A surface that mixes exposed hydrophobic side chains with charged groups and open backbone poses a chemical problem: a binder must cover the first while finding polar partners for the rest. The target here was such a surface on the head-to-tail stopper of Mementomorivirus, and the binder was a nanobody. All structures were predicted and all effects were evaluated computationally at the interface, so nothing was measured.

Target sequence: MSAWSGTIAVEGRPTDDGRMLMPGRITWPDLPMPLREPDHGEEIGTVQTITREGDLLRATGTWNEAPEEIGLAINILGGESQFATDGAVMVVTGGRIAGVYTSENPAWPEARMDPTEPTT

Starting nanobody: QVQLQESGGGLVQAGGSLRLSCAASGSTFSELLMGWYRQAPGKQRELVAVIYRSATNYADSVKGRFTISRDNAKNTVYLQMDSLRPEDTAVYYCNAIGVYKLRGGYWGQGTQVTVSS

Folding the sequences together gives this model.
């Protein structure tokens, strides 16, 4: 097993396709939870912690197999949303993280695993 | 996964109208957030209009002139563009994404709209 850390979401900043997570409103279940391949694929590891660090949702965990993609994504259940009144942005005002996935196409450029430390 | 094909672009004189179409393939079209974006030469891509189920929203620059709509039976979203201005000249892109799936969305290849003065 190998450890990973990274960013799984960014709150308070719209995606380039007009979605924004309202700061402080996204929750998550008791951990650990699975880390999966894209499109509800096979479990390849775990998510062991999630913490809010400024605008970032940061996570740590382990993986059993090296992922092909280092991008990270979430899906949300029980979500609530509304259009912003002064723009064409869909604001997600609540919900619970139901999955964490690797992704070739993350919603934010920050949403990815941190680089592994090089061997000296 | 989701494939998007835009059509209906072209050349039109100022004050004229065009209707853009975006056909989508996928299993849950009615649950997708569909949008139109545009990019003029040398500028960043900007949002024009979005639709989620029956709710719509527009960029301020197009309110009252453009109308987004969808036909779920045909898996198609439309942009009716009226009172066109030279400033509306751009490539128009269709976009689709699940609201609660926080990964990047799907984009069409774009259709050119040119408004001459």
């Amino acid at each position: 097993m190998s450890a990973w850390s990274g960013t799984i979401a960014v709150e308070g900043r719209p995606t380039d396709d007009g979605r924004m997570l309202m700061p402080g409103r996204i929750t998550w279940p008791d951990l650990p939870m699975p880390l999966r391949e894209p499109d509800h694929g096979e479990e390849i590891g775990t998510v062991q912690t999630i913490t809010r660090e400024g605008d970032l949702l940061r996570a740590t965990g382990t993986w059993n197999e090296a992922p092909e993609e280092i991008g990270l994504a979430i899906n949300i259940l029980g979500g609530e949303s509304q259009f912003a009144t002064d723009g064409a942005v869909m604001v997600v005002t609540g919900g619970r993280i139901a999955g964490v996935y690797t992704s070739e196409n993350p919603a934010w450029p920050e949403a990815r695993m941190d680089p592994t430390e090089p061997t000296t | 996964q989701v494939q998007l094909q835009e059509s209906g672009g072209g050349l039109v004189q100022a004050g004229g109208s065009l209707r853009l179409s975006c056909a989508a393939s996928g299993s849950t079209f009615s649950e997708l957030l569909m949008g139109w974006y545009r990019q003029a030469p040398g500028k960043q891509r900007e949002l024009v209009a979005v639709i989620y189920r029956s709710a719509t929203n527009y960029a301020d620059s197009v309110k009252g002139r453009f109308t987004i709509s969808r036909d779920n039976a045909k898996n198609t979203v439309y942009l009716q563009m009226d009172s066109l201005r030279p400033e509306d000249t751009a490539v128009y892109y269709c976009n689709a994404i699940g609201v609660y799936k926080l990964r990047g969305g799907y984009w069409g290849q774009g259709t050119q709209v040119t408004v001459s003065s």

Numbering is sequential along each chain. Mutated residues belong to the binder, and the residues they contact belong to the target. Initially, CDR1 and CDR2 rested on the target's Phe83 and Met90, while CDR3 ran past its Asp17 and Arg19 and paired with the backbone at Ile74 and Ile76.

The first mutant changed Ile97 to Val, at a CDR3 position packed against Asp17 and Arg19. It outperformed the starting design in silico and became the running best. Valine kept both contacts, so the shorter side chain may simply have fitted the space more easily.

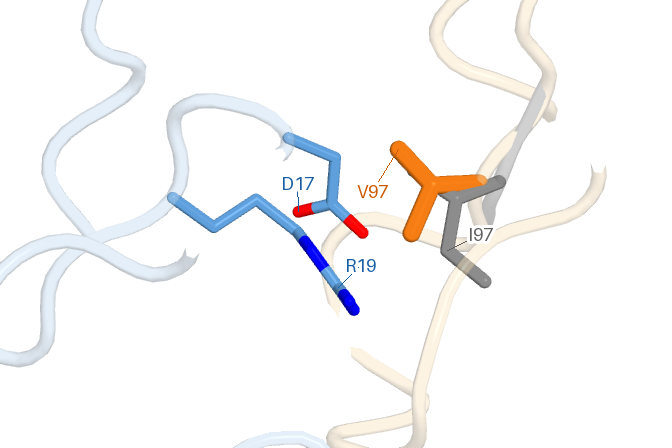
Ile97 to Val beside Asp17 and Arg19, with the old side chain gray, the new one orange and target residues blue. Only one of the repeated predictions is pictured each time, with dashes for its possible hydrogen bonds; the description keeps to bonds found in a majority of the models.

Val97 to Glu was combined with Gly104 to Ala, also in CDR3. The valine lay on Asp17 and Arg19, and the glycine made a backbone hydrogen bond with Asn105. The pair was expected to reduce affinity greatly. No reliable binding arrangement emerged; a carboxylate near Asp17 was a plausible cause, although this mutant could not separate the two mutations.

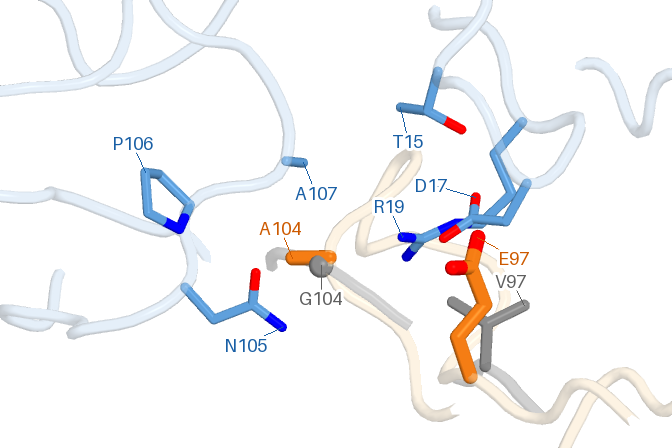
Val97 to Glu and Gly104 to Ala, overlaid on the earlier pose near Asp17, Arg19 and Asn105.

Leu33 to Ile in CDR1 and Ala55 to Ile in CDR2 replaced two residues that touched Phe83. This mutant underperformed badly in silico. Ile55 stayed on Phe83, whereas Ile33 contacted Met90 instead. Branching close to the backbone may have crowded either position.

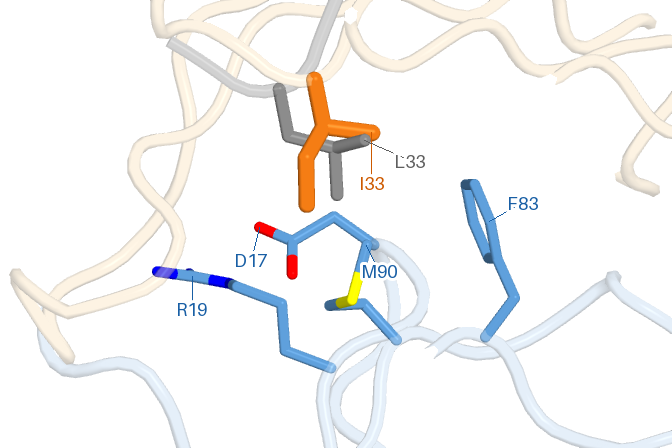
Leu33 to Ile near Phe83 and Met90.

Leu33 to Met altered the same Phe83 contact on its own. It was expected to enhance affinity and was carried forward. Met33 packed against Arg19 and Met90, although the salt bridge from binder Arg103 to target Asp39 was lost. A flexible, unbranched side chain probably bridged these neighbors more readily.

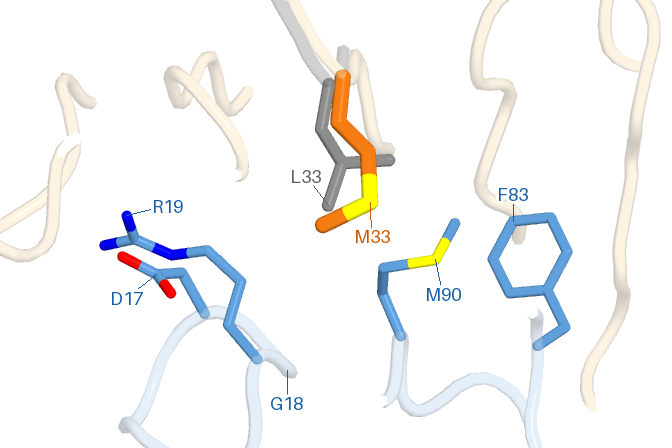
Leu33 to Met among Arg19, Phe83 and Met90.

Asn57 to Arg in CDR2 was paired with Gly104 to Ala. Asn57 had touched Phe83 and hydrogen-bonded to the Gly87 backbone, while Gly104 had bonded to the Asn105 backbone. Outperforming the running best in silico, this mutant replaced it. Arg57 lay along Phe83 and Ala88, Ala104 added packing to its bond with Asn105, and binder Met33 and Tyr52 gained contact with Phe83. Closer packing at both ends of the site could explain the gain.

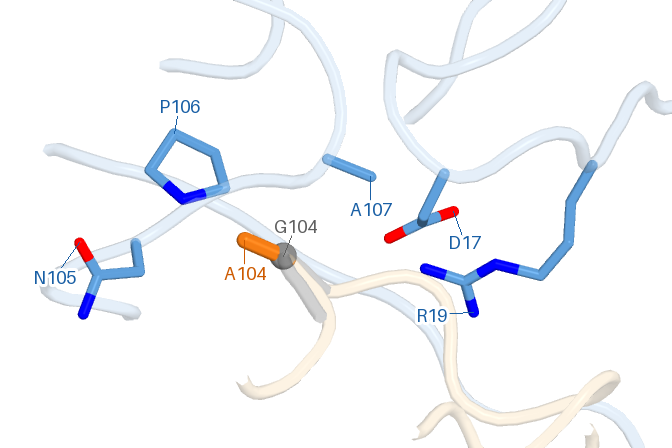
Gly104 to Ala near Asn105, Pro106 and Ala107.

Ala55 to Thr was tested with Lys101 to Val in CDR3. The alanine touched Phe83, and the lysine bonded to Arg19 through its backbone. Predicted affinity was essentially unchanged, and neither mutation was kept. Both contacts survived, as was reasonable for a small substitution and a bond that needed no side chain.

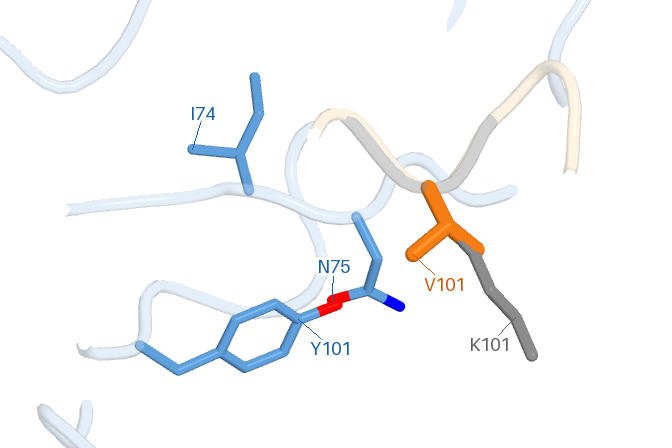
Lys101 to Val near the target's Ile74, Asn75 and Tyr101.

Ala55 to Thr was then made alone, again at the contact with Phe83. It matched the running best in silico without displacing it. Threonine still touched the ring, and its hydroxyl apparently added nothing.

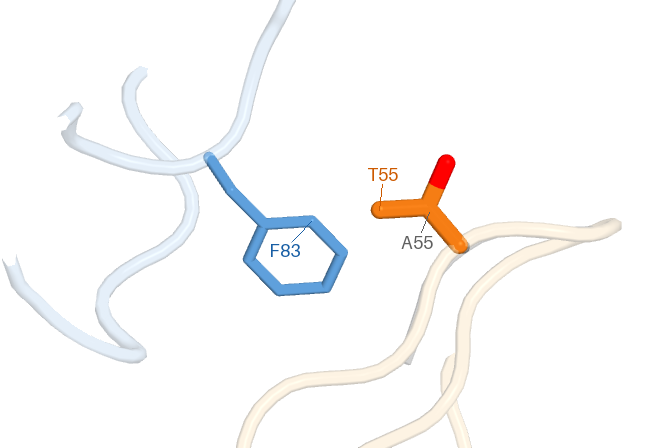
Ala55 to Thr beside Phe83.

Arg53 to Gln changed a CDR2 residue with no consistent target contact. Little effect on affinity was expected, and the arginine stayed. Glutamine also remained clear of the target, suggesting that this charge mattered little.

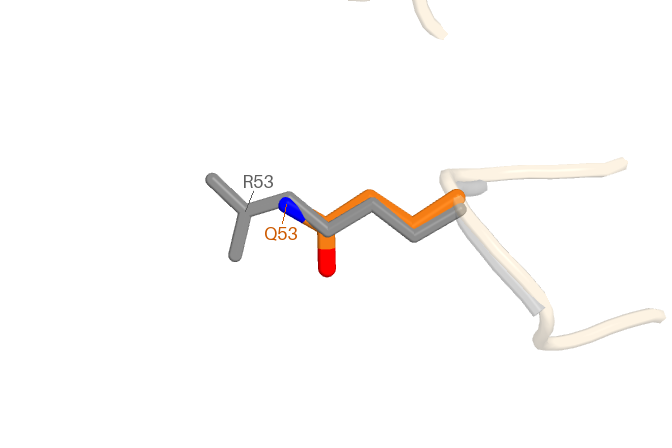
Arg53 to Gln, with no target residue near enough to draw.

Val97 to Tyr and Val99 to Met enlarged two CDR3 residues, the former on Asp17 and Arg19 and the latter on Met90. A large reduction in affinity was expected. Both kept their partners, but binder Tyr52 left Phe83, Arg57 left Ala88, and Tyr100 lost its bond to the Ser81 backbone. The extra bulk probably pushed neighboring contacts apart.

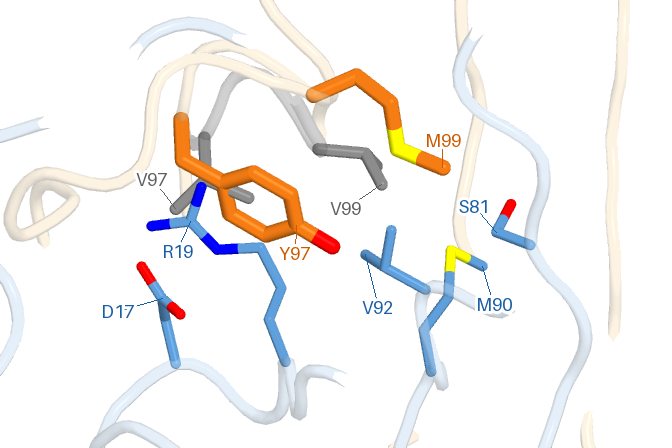
Val97 to Tyr and Val99 to Met near Asp17, Arg19 and Met90.

Val99 to Arg placed a charge where valine had packed on Met90. In silico, it fell far below the running best. Arginine still touched Met90, and binder Val50 reached Ala88, but Tyr52 lost Met90 and Tyr100 lost both Ile76 and its bond to the Gly79 backbone. A long, charged side chain seemed to disturb this hydrophobic patch.

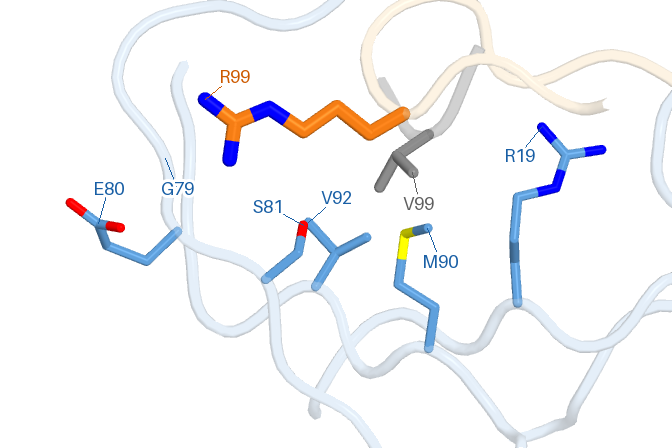
Val99 to Arg near Arg19, Met90 and Val92.

Thr28 to Gly, at a CDR1 position without a stable contact, accompanied Lys101 to Val, where the backbone bonded to Arg19. The mutant performed comparably in silico and was not adopted. Gly28 stayed away from the target, Val101 preserved the bond, and binder Met33 picked up Arg19. Neither original side chain appeared important.

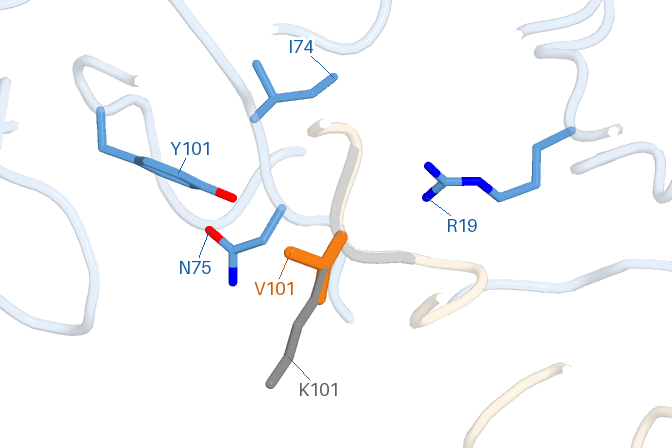
Lys101 to Val near the target's Arg19, Ile74, Asn75 and Tyr101.

Val97 to Glu was examined singly, replacing the packing against Asp17 and Arg19. It was expected to reduce affinity severely. Again no dependable pose was found, so glutamate alone could account for the earlier double mutant. Repulsion from Asp17 and the cost of burying a charge probably outweighed any attraction to Arg19.

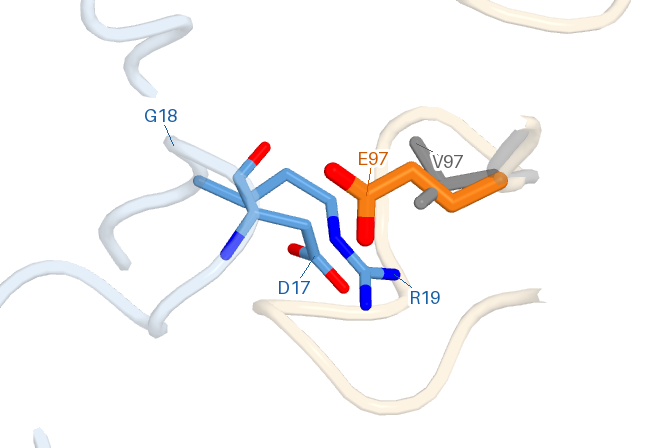
Val97 to Glu, overlaid on the earlier pose near Asp17, Gly18 and Arg19.

Met33 to Asp and Arg57 to Tyr changed two residues on Phe83, which also touched Met90 and Ala88, respectively. The combination underperformed by a wide margin in silico. The complex could not be modelled with confidence. Aspartate was chemically ill-suited to this nonpolar patch, but the tyrosine may also have contributed.

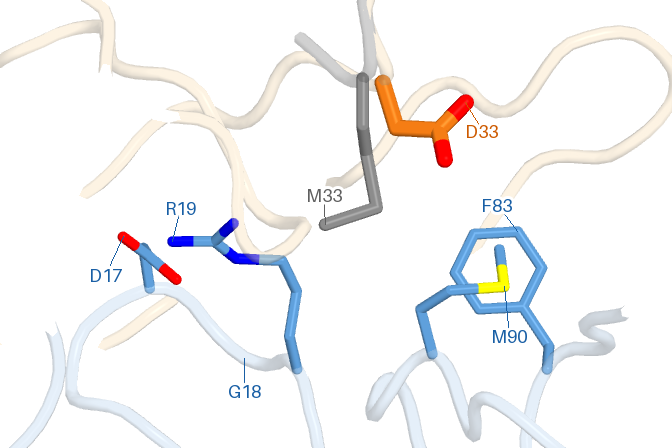
Met33 to Asp, overlaid on the earlier pose near Arg19, Phe83 and Met90.

Arg57 to Trp and Lys101 to Phe introduced aromatic rings where arginine had covered Phe83 and Ala88 and the lysine backbone had bonded to Arg19. These mutations were expected to reduce affinity. Both kept the old contacts, with Trp57 adding Thr85 and Phe101 adding Asn75. However, binder Met33 and Tyr52 lost Phe83, and framework Tyr37 lost its bond to the Asp17 backbone. Peripheral gains apparently did not repay central losses.

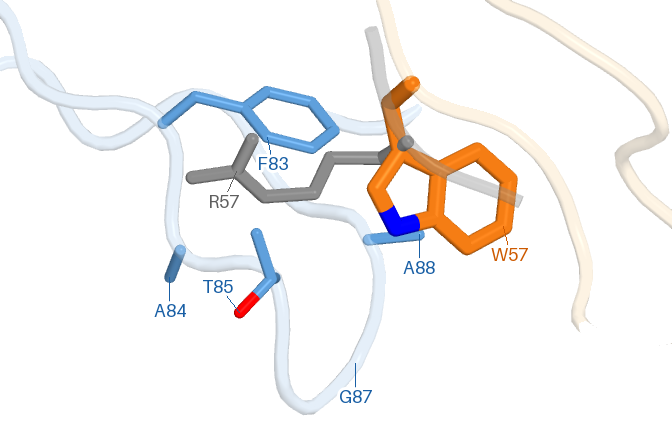
Arg57 to Trp near Phe83, Thr85 and Ala88.

Arg57 to Lys, at the contact with Phe83 and Ala88, was combined with Gly105 to Asn, where the CDR3 backbone bonded to Asp17. The mutant underperformed markedly in silico. Lys57 kept Phe83 and bonded to the Ala84 and Ala88 backbones, while Asn105 bonded to and packed on Asp17. Binder Met33 and Val50 gained Val89, but Met33 lost Phe83, Leu47 lost Ala88 and Val99 lost Met90. Either mutation might have traded hydrophobic packing for less useful polar contacts.

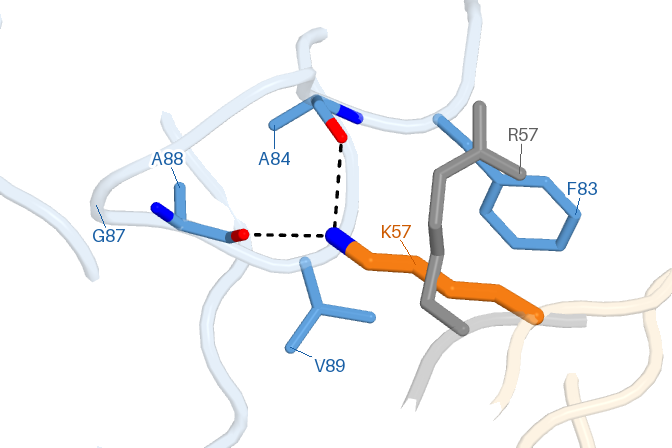
Arg57 to Lys near Phe83, Ala84 and Ala88.

Ala104 to Tyr enlarged the residue that packed on Asn105 and bonded to its backbone. A steep fall in affinity was expected. Tyrosine retained those contacts and bonded to Asp16, but binder Met33 moved from Phe83 and Met90 to Asp17 and Arg19, and Tyr37 lost its bond to Asp17. The ring probably forced the nanobody to sit differently.

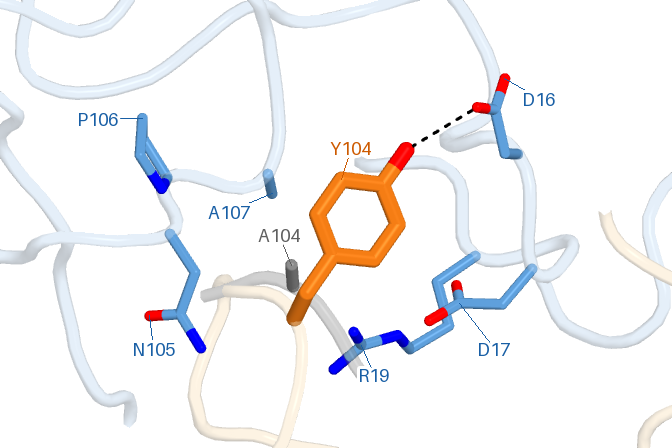
Ala104 to Tyr near Asp16, Asp17 and Asn105.

Ala104 to Gly removed the methyl group from the same Asn105 contact. This reversion also underperformed heavily in silico. The pose shifted, Gly104 made no lasting contact, and binder Met33 and Tyr37 lost the same partners as with Tyr104. Earlier designs had tolerated glycine, but with Arg57 present, alanine appeared necessary to steady the loop, and probably contributed to their joint gain.

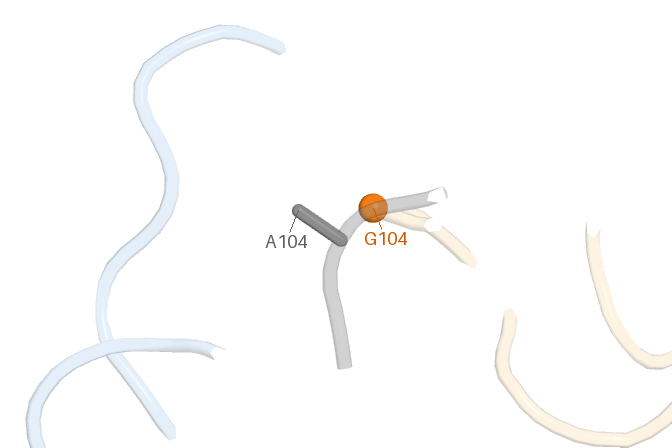
Ala104 to Gly, with the earlier binder overlaid on the mutant's pose and no target residue near enough to draw.

Leu102 to Met changed a CDR3 residue that packed on Leu21, Ile74, Ile76 and Trp108 and bonded to the Ile74 backbone. Expected affinity hardly moved, and leucine was retained. Methionine exchanged Ile76 for Arg19 and kept the rest, suggesting that the pocket accepted either similarly sized hydrophobe.

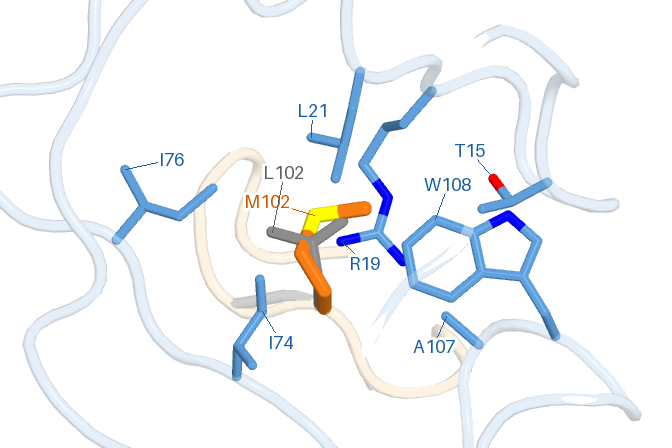
Leu102 to Met among Leu21, Ile74, Ile76 and Trp108.

Asn95 to Pro was paired with Val97 to Ile in CDR3. The asparagine only grazed Asp17, while the valine packed on Asp17 and Arg19. Together they were expected to reduce affinity substantially. Pro95 made no persistent contact, and Ile97 held only Arg19. Isoleucine had already trailed valine, and proline may additionally have distorted the base of the loop.

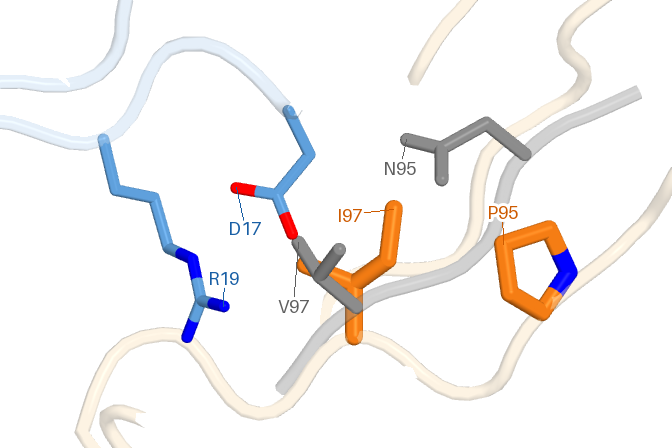
Asn95 to Pro and Val97 to Ile near Asp17 and Arg19.

The best design overall carried Leu33 to Met, Asn57 to Arg, Ile97 to Val and Gly104 to Ala. It far outperformed the starting nanobody in silico, and its interface was predicted with confidence.

Final sequence: QVQLQESGGGLVQAGGSLRLSCAASGSTFSELMMGWYRQAPGKQRELVAVIYRSATRYADSVKGRFTISRDNAKNTVYLQMDSLRPEDTAVYYCNAVGVYKLRAGYWGQGTQVTVSS

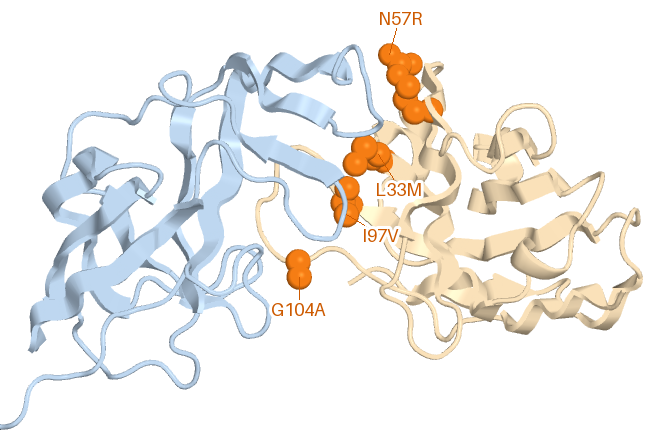
The final complex, with the target pale blue, the binder pale orange and the mutated side chains as orange spheres.

The predictions favored close hydrophobic cover of the target's Phe83 and Met90, supplied by flexible Met33, aromatic Tyr52, compact Val99 and the long side chain of Arg57. Binder Tyr100 and Leu102 anchored CDR3 through packing and backbone bonds at Ile76 and Ile74, with methionine an acceptable substitute at 102. Small nonpolar residues were preferred at binder positions 97 and 104: valine against Asp17 and Arg19, and alanine against Asn105. Binder positions 28, 53, 55 and 101 tolerated modest changes. The predictions disfavored glutamate at 97, arginine at 99, either tyrosine or a return to glycine at 104, and combinations that gained peripheral contacts while loosening the cover over Phe83 and Met90.